# Fitting a minibinder to the edge of a SecB sheet

The edge of a β-sheet poses an awkward chemical problem. Its backbone offers hydrogen bonds, but water already satisfies them, so a binder must also suit the mixture of greasy, polar and charged side chains nearby. Our example is protein-export protein SecB 2, paired with a 63-residue minibinder.

The target: MPDENKQPLFQIQRVYLKGLSLEQPNSPAIFLEEQSPTLEVAVSTIAEQQADGIFESTVTVSVTAKIRDKVAFLVEAKQSGIFEIRHLPAEQLNPALGIGCPTILYPYLRANIADAITRAGFPPVHLSEINFQAFYLQQQKNKMATQPGQTAEEPAMALEQE

The starting binder: NNKSNRRRDPVIVIVIVYKDGEPVVTLVKMFESEEGGEEEIRRQPEELKEEAEKKVKELEARQ

Every structure here was predicted, and every gain or loss in binding was computed rather than measured.

At the start, the binder's first strand paired with the target strand running from Leu39 to Thr45. Its second strand lay against the target helix bearing Phe135 and Gln139. Each design was made from the best one so far, which I'll call the parent, and all changes were to the binder.

## Leucine in place of Asp9

Asp9, in the first strand, rested against the target's Ala47. The Leu9 variant was predicted to bind more strongly and became the parent. Leucine kept that contact and reached the target's Glu48. Removing a negative charge near that glutamate plausibly helped, as did giving alanine a nonpolar neighbour.

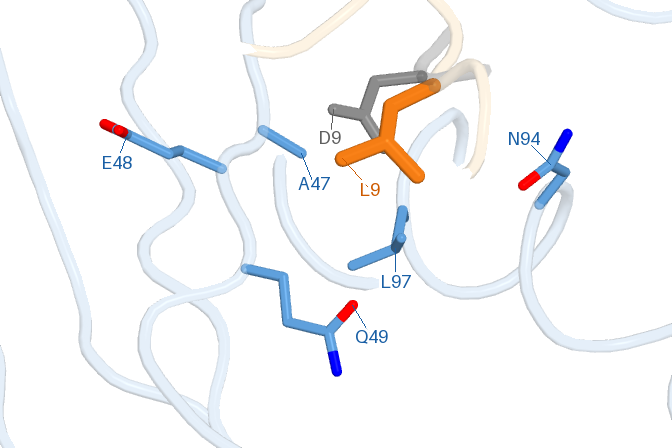
Leucine (orange) in place of Asp9 (gray), with target residues including Ala47, Glu48 and Leu97 in blue. Each close-up shows one of several predicted models, with close polar atoms joined by dashes; a bond that most other predictions lack is treated as absent in the text.

## Serine in place of Val28, arginine in place of Glu53

Val28, in the second strand, touched the target's Phe135 and Gln139 and paired with its Ala152 backbone. Glu53, in the binder's helix, sat against the target's Glu40.

This design performed better than the parent in the prediction, and both changes were kept. Ser28 hydrogen-bonded to Gln139, while Arg53 turned a like-charge encounter with Glu40 into a salt bridge. Either could explain the gain.

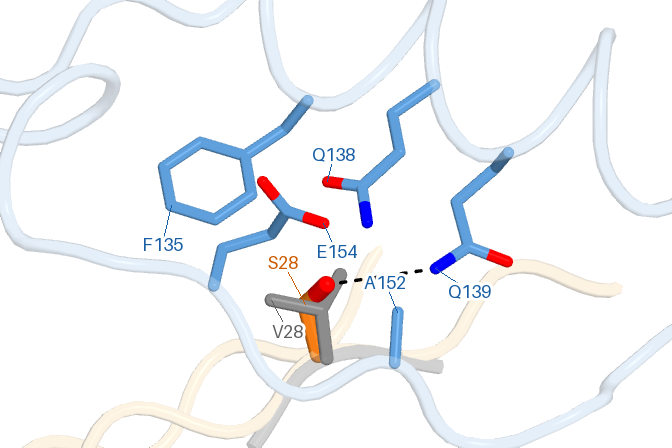
Serine in place of Val28, near the target's Phe135, Gln139 and Ala152.

## Histidine in place of Pro10, threonine in place of Glu51

Pro10, in the first strand, leaned on the target's Asn94, and Glu51, in the helix, on its Thr151. With this pair, modelled binding was far looser, so the parent stayed.

His10 lay against the target's Gly98 and Tyr136 instead, and Thr51 found no lasting partner. Losing proline's rigidity may have hurt, but so may losing the Thr151 contact.

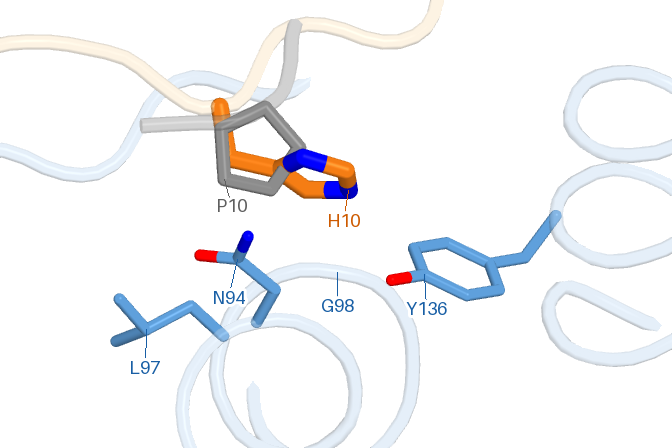
Histidine in place of Pro10, near the target's Asn94, Gly98 and Tyr136.

## Methionine in place of Ile12, isoleucine in place of Val17

In the first strand, Ile12 paired with the target's Thr45 and touched its Tyr136, while Val17 grazed target residues Thr38 to Glu40. The predicted effect was stronger binding, and both changes were carried forward.

Met12 kept the backbone pairing and settled against the target's Phe135 and Gln139, whereas Ile17 remained peripheral. Methionine's flexible reach may have suited that helix, though it was never tested alone.

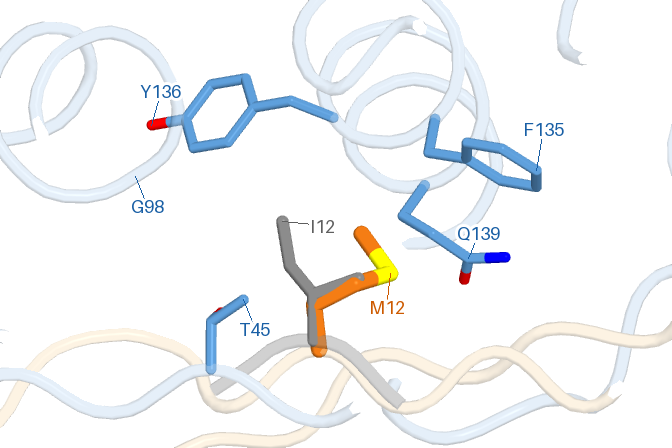
Methionine in place of Ile12, near the target's Thr45, Phe135 and Gln139.

## Valine in place of Ile14

Ile14, midway along the first strand, paired with the target's Val43 and touched its Phe135. The Val14 variant was expected to bind less strongly and was dropped.

Both contacts survived, but the binder's Met12 lost the target's Gln139, and packing on the target's Leu159 fell away. The shorter side chain probably filled the space less well.

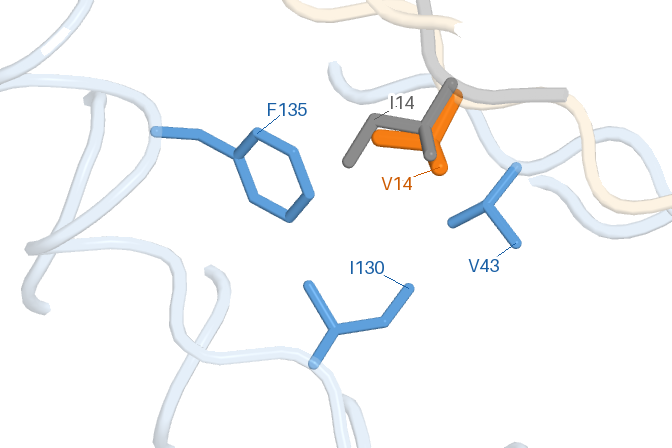
Valine in place of Ile14, near the target's Val43, Ile130 and Phe135.

## Glutamine in place of Tyr18, histidine in place of Ser28

Tyr18, in the first strand, covered the target's Leu39 and Val41 and hydrogen-bonded to its Ser128. Ser28 bonded to the target's Gln139, Ala152 and Glu154. In the model, this design performed worse than the parent, which stayed.

Gln18 held only Leu39, and His28 touched the target's Phe135 and Gln138 without serine's hydrogen bonds. Both losses could have mattered.

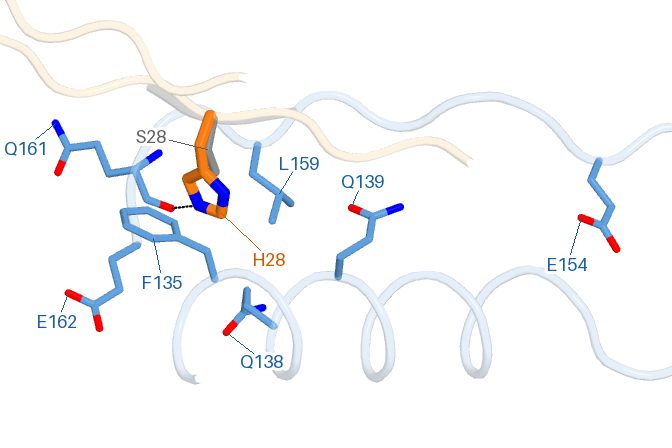
Histidine in place of Ser28, near the target's Phe135, Gln138 and Gln139.

## Leucine in place of Val13, proline in place of Ser28

Val13, in the first strand, brushed the target's Val43 and Ser44, and Ser28 made the bonds we just saw. Here, predicted binding was looser, and the pair was set aside.

Leu13 made equally light contact. Pro28 lost the bonds to the target's Ala152 and Glu154. Lacking both a hydroxyl and a backbone NH, proline was the likelier culprit, though this design could not establish that.

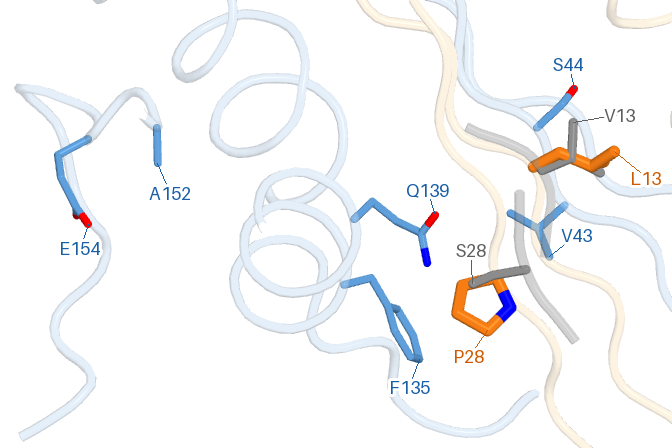
Leucine in place of Val13 and proline in place of Ser28, with the target's Ser44, Phe135 and Ala152.

## Isoleucine in place of Val15, asparagine in place of Thr26

Val15, in the first strand, sat on the target's Ala42. Thr26, in the second, touched the target's Phe135, Glu154 and Leu159. The computed effect was much weaker binding, and neither change was kept.

Ile15 still met Ala42, but Asn26 merely skimmed Leu159. Asparagine favors strands less than threonine does, which may have contributed, although crowding by Ile15 remained possible.

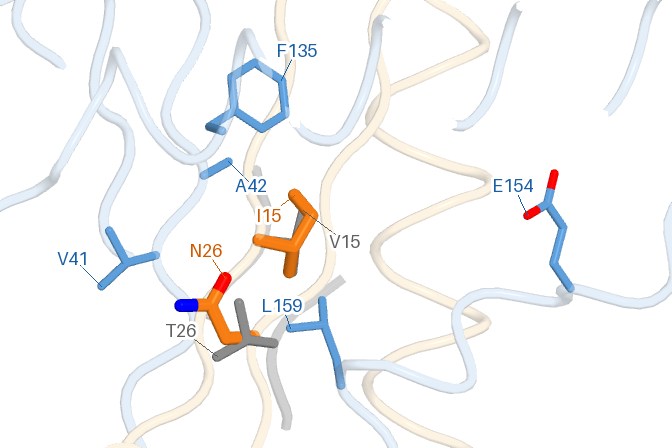
Isoleucine in place of Val15 and asparagine in place of Thr26, with the target's Ala42, Phe135 and Leu159.

## Phenylalanine in place of Leu27, glycine in place of Leu48

Leu27, in the second strand, and Leu48, in the helix, both touched the target's Thr151, with Leu27 also reaching its Glu153. This variant was predicted to bind far less strongly and was discarded.

Neither new residue kept a stable hold on the target. Glycine may have destabilized the helix, or the larger ring may have fitted poorly.

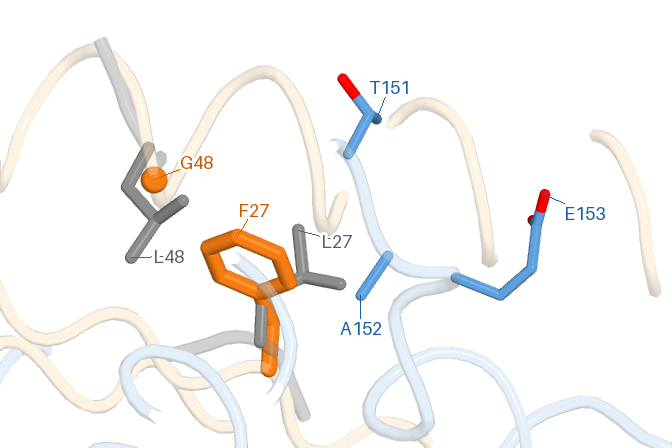
Phenylalanine in place of Leu27 and glycine in place of Leu48, with the target's Thr151, Ala152 and Glu153.

## Threonine in place of Met30, tyrosine in place of Arg53

Met30, in the second strand, spanned the target's Tyr136, Gln139 and Gln140, while Arg53 paired with its Glu40. The design's modelled performance was worse, so the parent stood.

Of those three helix residues, Thr30 reached only Gln139. Tyr53 traded the salt bridge for a hydrogen bond to the target's Asp69. Lost reach and lost charge were both plausible costs.

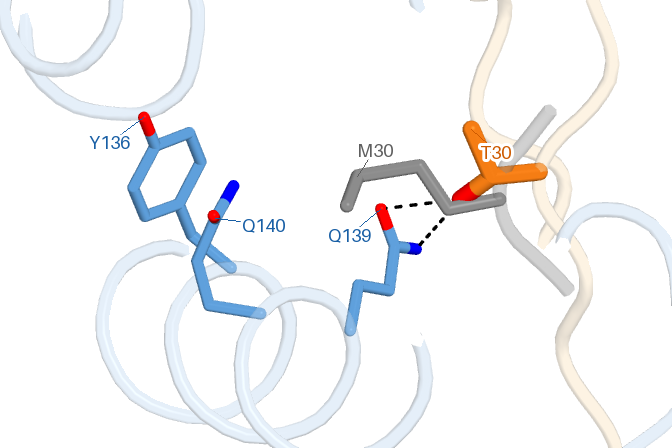
Threonine in place of Met30, near the target's Tyr136, Gln139 and Gln140.

## Lysine in place of Arg7

Arg7, in a loop, lay against the target's Leu93. With lysine, the binder was predicted to hold about as tightly as the parent, which was retained. Lys7 touched the target's Gln49 instead, suggesting that this loop could exchange partners cheaply.

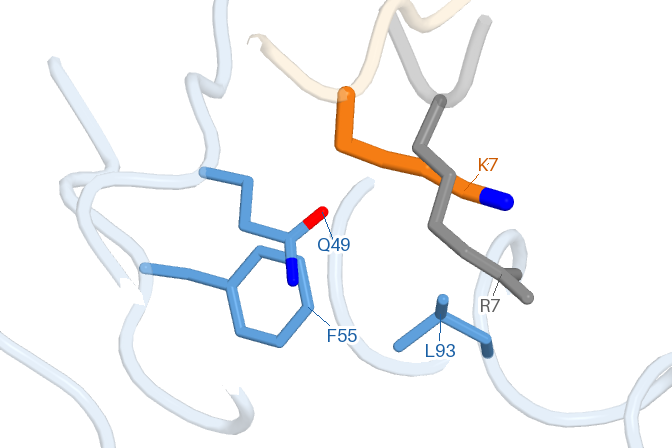
Lysine in place of Arg7, near the target's Gln49, Phe55 and Leu93.

## Tyrosine in place of Lys29, glutamine in place of Glu32

In the second strand, Lys29 hydrogen-bonded to the target's Gly149 backbone, and Glu32 formed a salt bridge with its Lys143. The expected effect was weaker binding, so both changes were dropped.

Tyr29 touched Gly149 without the hydrogen bond, and neutral Gln32 scarcely reached Lys143. Either missing polar interaction might have been responsible.

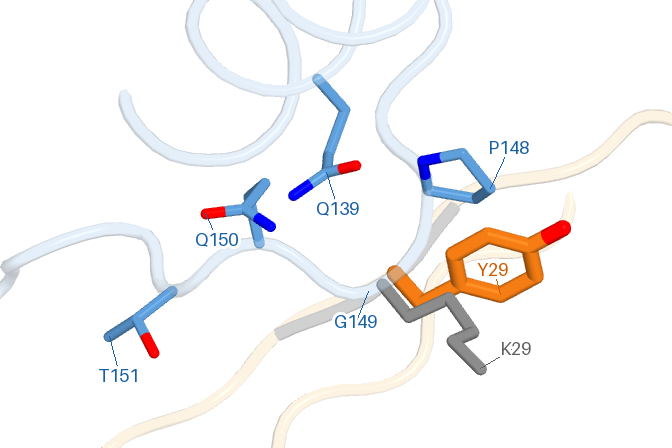
Tyrosine in place of Lys29, near the target's Pro148, Gly149 and Gln150.

## Tryptophan in place of Val15, threonine in place of Met30

Val15 faced the target's Ala42, and Met30 lay across its Tyr136, Gln139 and Gln140. This variant was predicted to bind much less strongly and was not kept.

The binder could not be placed reliably, leaving no contacts to interpret. Since Thr30 had allowed a defined complex earlier, I would suspect tryptophan's bulk, without being able to isolate it.

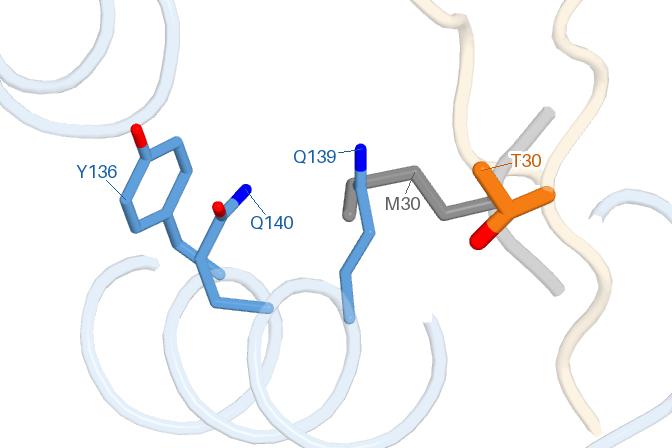
Threonine in place of Met30, shown with the target's Tyr136, Gln139 and Gln140.

## Glutamine in place of Lys19

Lys19, late in the first strand, rested on the target's Thr38. The Gln19 variant performed on par with the parent in the prediction, and lysine stayed. Glutamine hardly met Thr38, so that contact apparently contributed little.

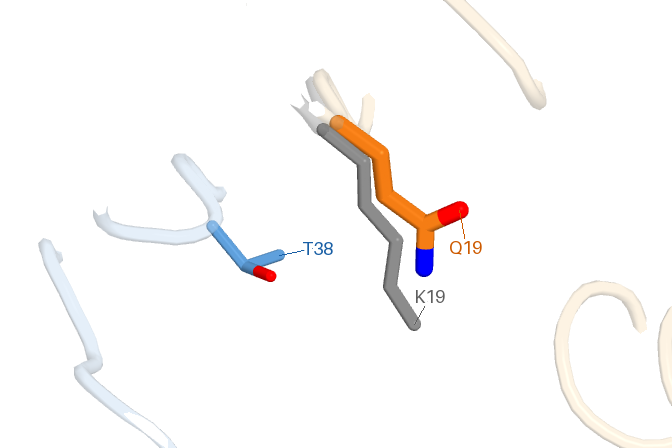
Glutamine in place of Lys19, beside the target's Thr38.

## Leucine in place of Val13, isoleucine in place of Pro45

Val13 grazed the target's Val43 and Ser44, while Pro45, in the binder's helix, had no consistent target contact. With these changes, predicted binding was tighter, and the design became the parent.

Leu13 now pressed on the target's Ser44, and Ile45 on its Ala42. Removing proline may also have steadied the helix. Recall that Leu13 had accompanied Pro28 in a losing design: a pair's result need not describe each member.

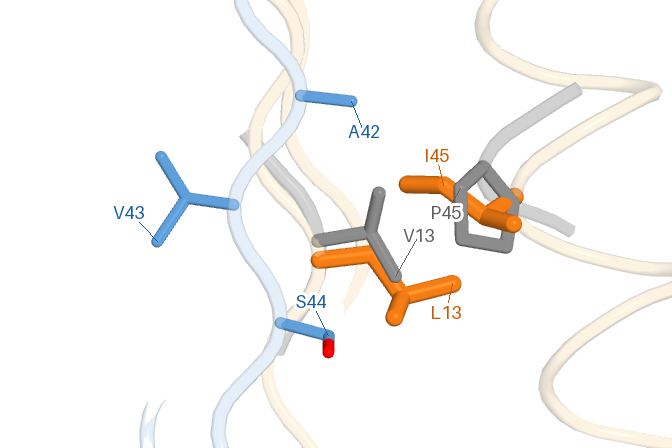
Leucine in place of Val13 and isoleucine in place of Pro45, with the target's Ala42, Val43 and Ser44.

## Valine in place of Leu9, phenylalanine in place of Ile14

Leu9 touched the target's Ala47, Glu48 and Leu97, and the Ile14 side chain met its Phe135. Computed binding came out about the same, so the parent stayed.

Phe14 added packing against the target's Val43, Ile130 and Phe132, while Val9 kept only Ala47. A gain and a loss may have cancelled.

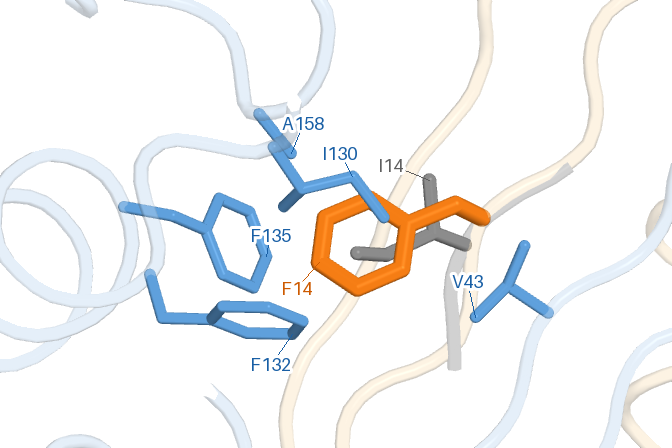
Phenylalanine in place of Ile14, near the target's Val43, Ile130, Phe132 and Phe135.

## Asparagine in place of Arg7, phenylalanine in place of Leu13

In this parent, Arg7 hydrogen-bonded to the target's Gln49, and Leu13 sat on its Ser44. The variant was expected to bind far less strongly and was discarded.

Asn7 had no steady partner, and the binder's Glu35 also lost its bond to Gln49. Phe13 still touched Ser44. A loosened loop or a crowded ring could have contributed.

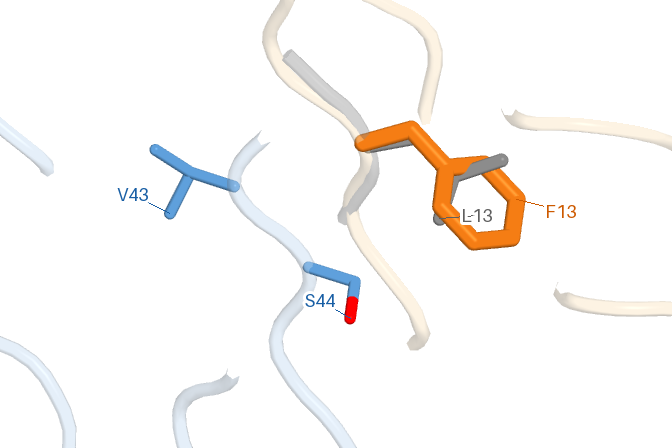
Phenylalanine in place of Leu13, beside the target's Val43 and Ser44.

## Glutamate in place of Ile17

Ile17 lightly brushed the target's Thr38, Leu39 and Glu40. The Glu17 variant was predicted to perform far worse than the parent, which stayed.

Glutamate met Thr38, but the binder shifted, with Val15 leaving the target's Ala42 and Lys19 leaving Thr38. Repulsion from Glu40, or poorer support for the binder's own strand, might explain why so light a contact proved so sensitive.

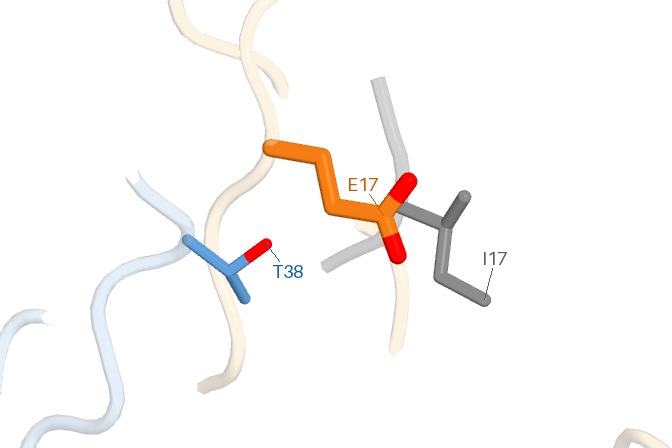
Glutamate in place of Ile17, beside the target's Thr38, with the parent laid onto the new pose.

## What the predictions favored

The best design overall was the one that introduced Leu13 and Ile45 together, having inherited Leu9, Met12, Ile17, Ser28 and Arg53. It was predicted to bind far better than the start, with a confidently modelled interface.

Its sequence: NNKSNRRRLPVMLIVIIYKDGEPVVTLSKMFESEEGGEEEIRRQIEELKEEARKKVKELEARQ

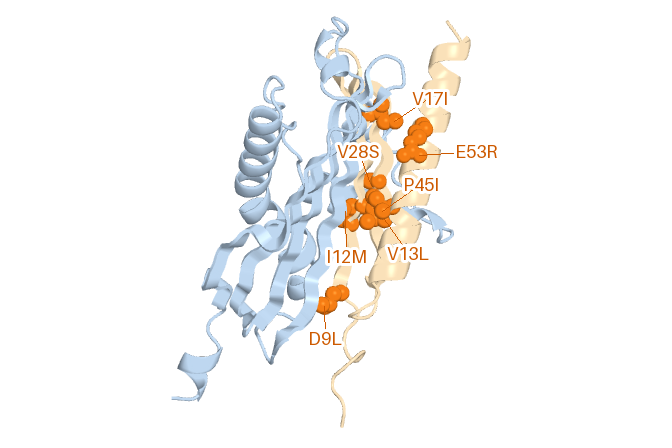
The whole final complex, with the target pale blue, the binder pale orange and side chains that differ from the start as orange spheres.

So what did this target want? The predictions favored a strand whose positions 12, 14, 16 and 18 paired with the backbone of the target's Thr45, Val43, Val41 and Leu39. Along that binder strand they favored leucine at 9, methionine at 12, a hydrophobe larger than valine at 14, and tyrosine at 18. Aliphatic side chains at binder positions 13, 15 and 45 covered the target's small Ser44 and Ala42.

Against the target helix bearing Phe135 and Gln139, the favored binder offered threonine at 26, a small hydrogen-bonding serine at 28 and a long methionine at 30. Its own helix placed a positive charge at 53, opposite the target's Glu40.

The clearest things to avoid in the binder, each tested alone, were valine at 14 and glutamate at 17. Paired changes gave less certain warnings against bulky rings at 10, 13, 15 and 27, proline in the second strand, glycine in the helix, and giving up salt bridges.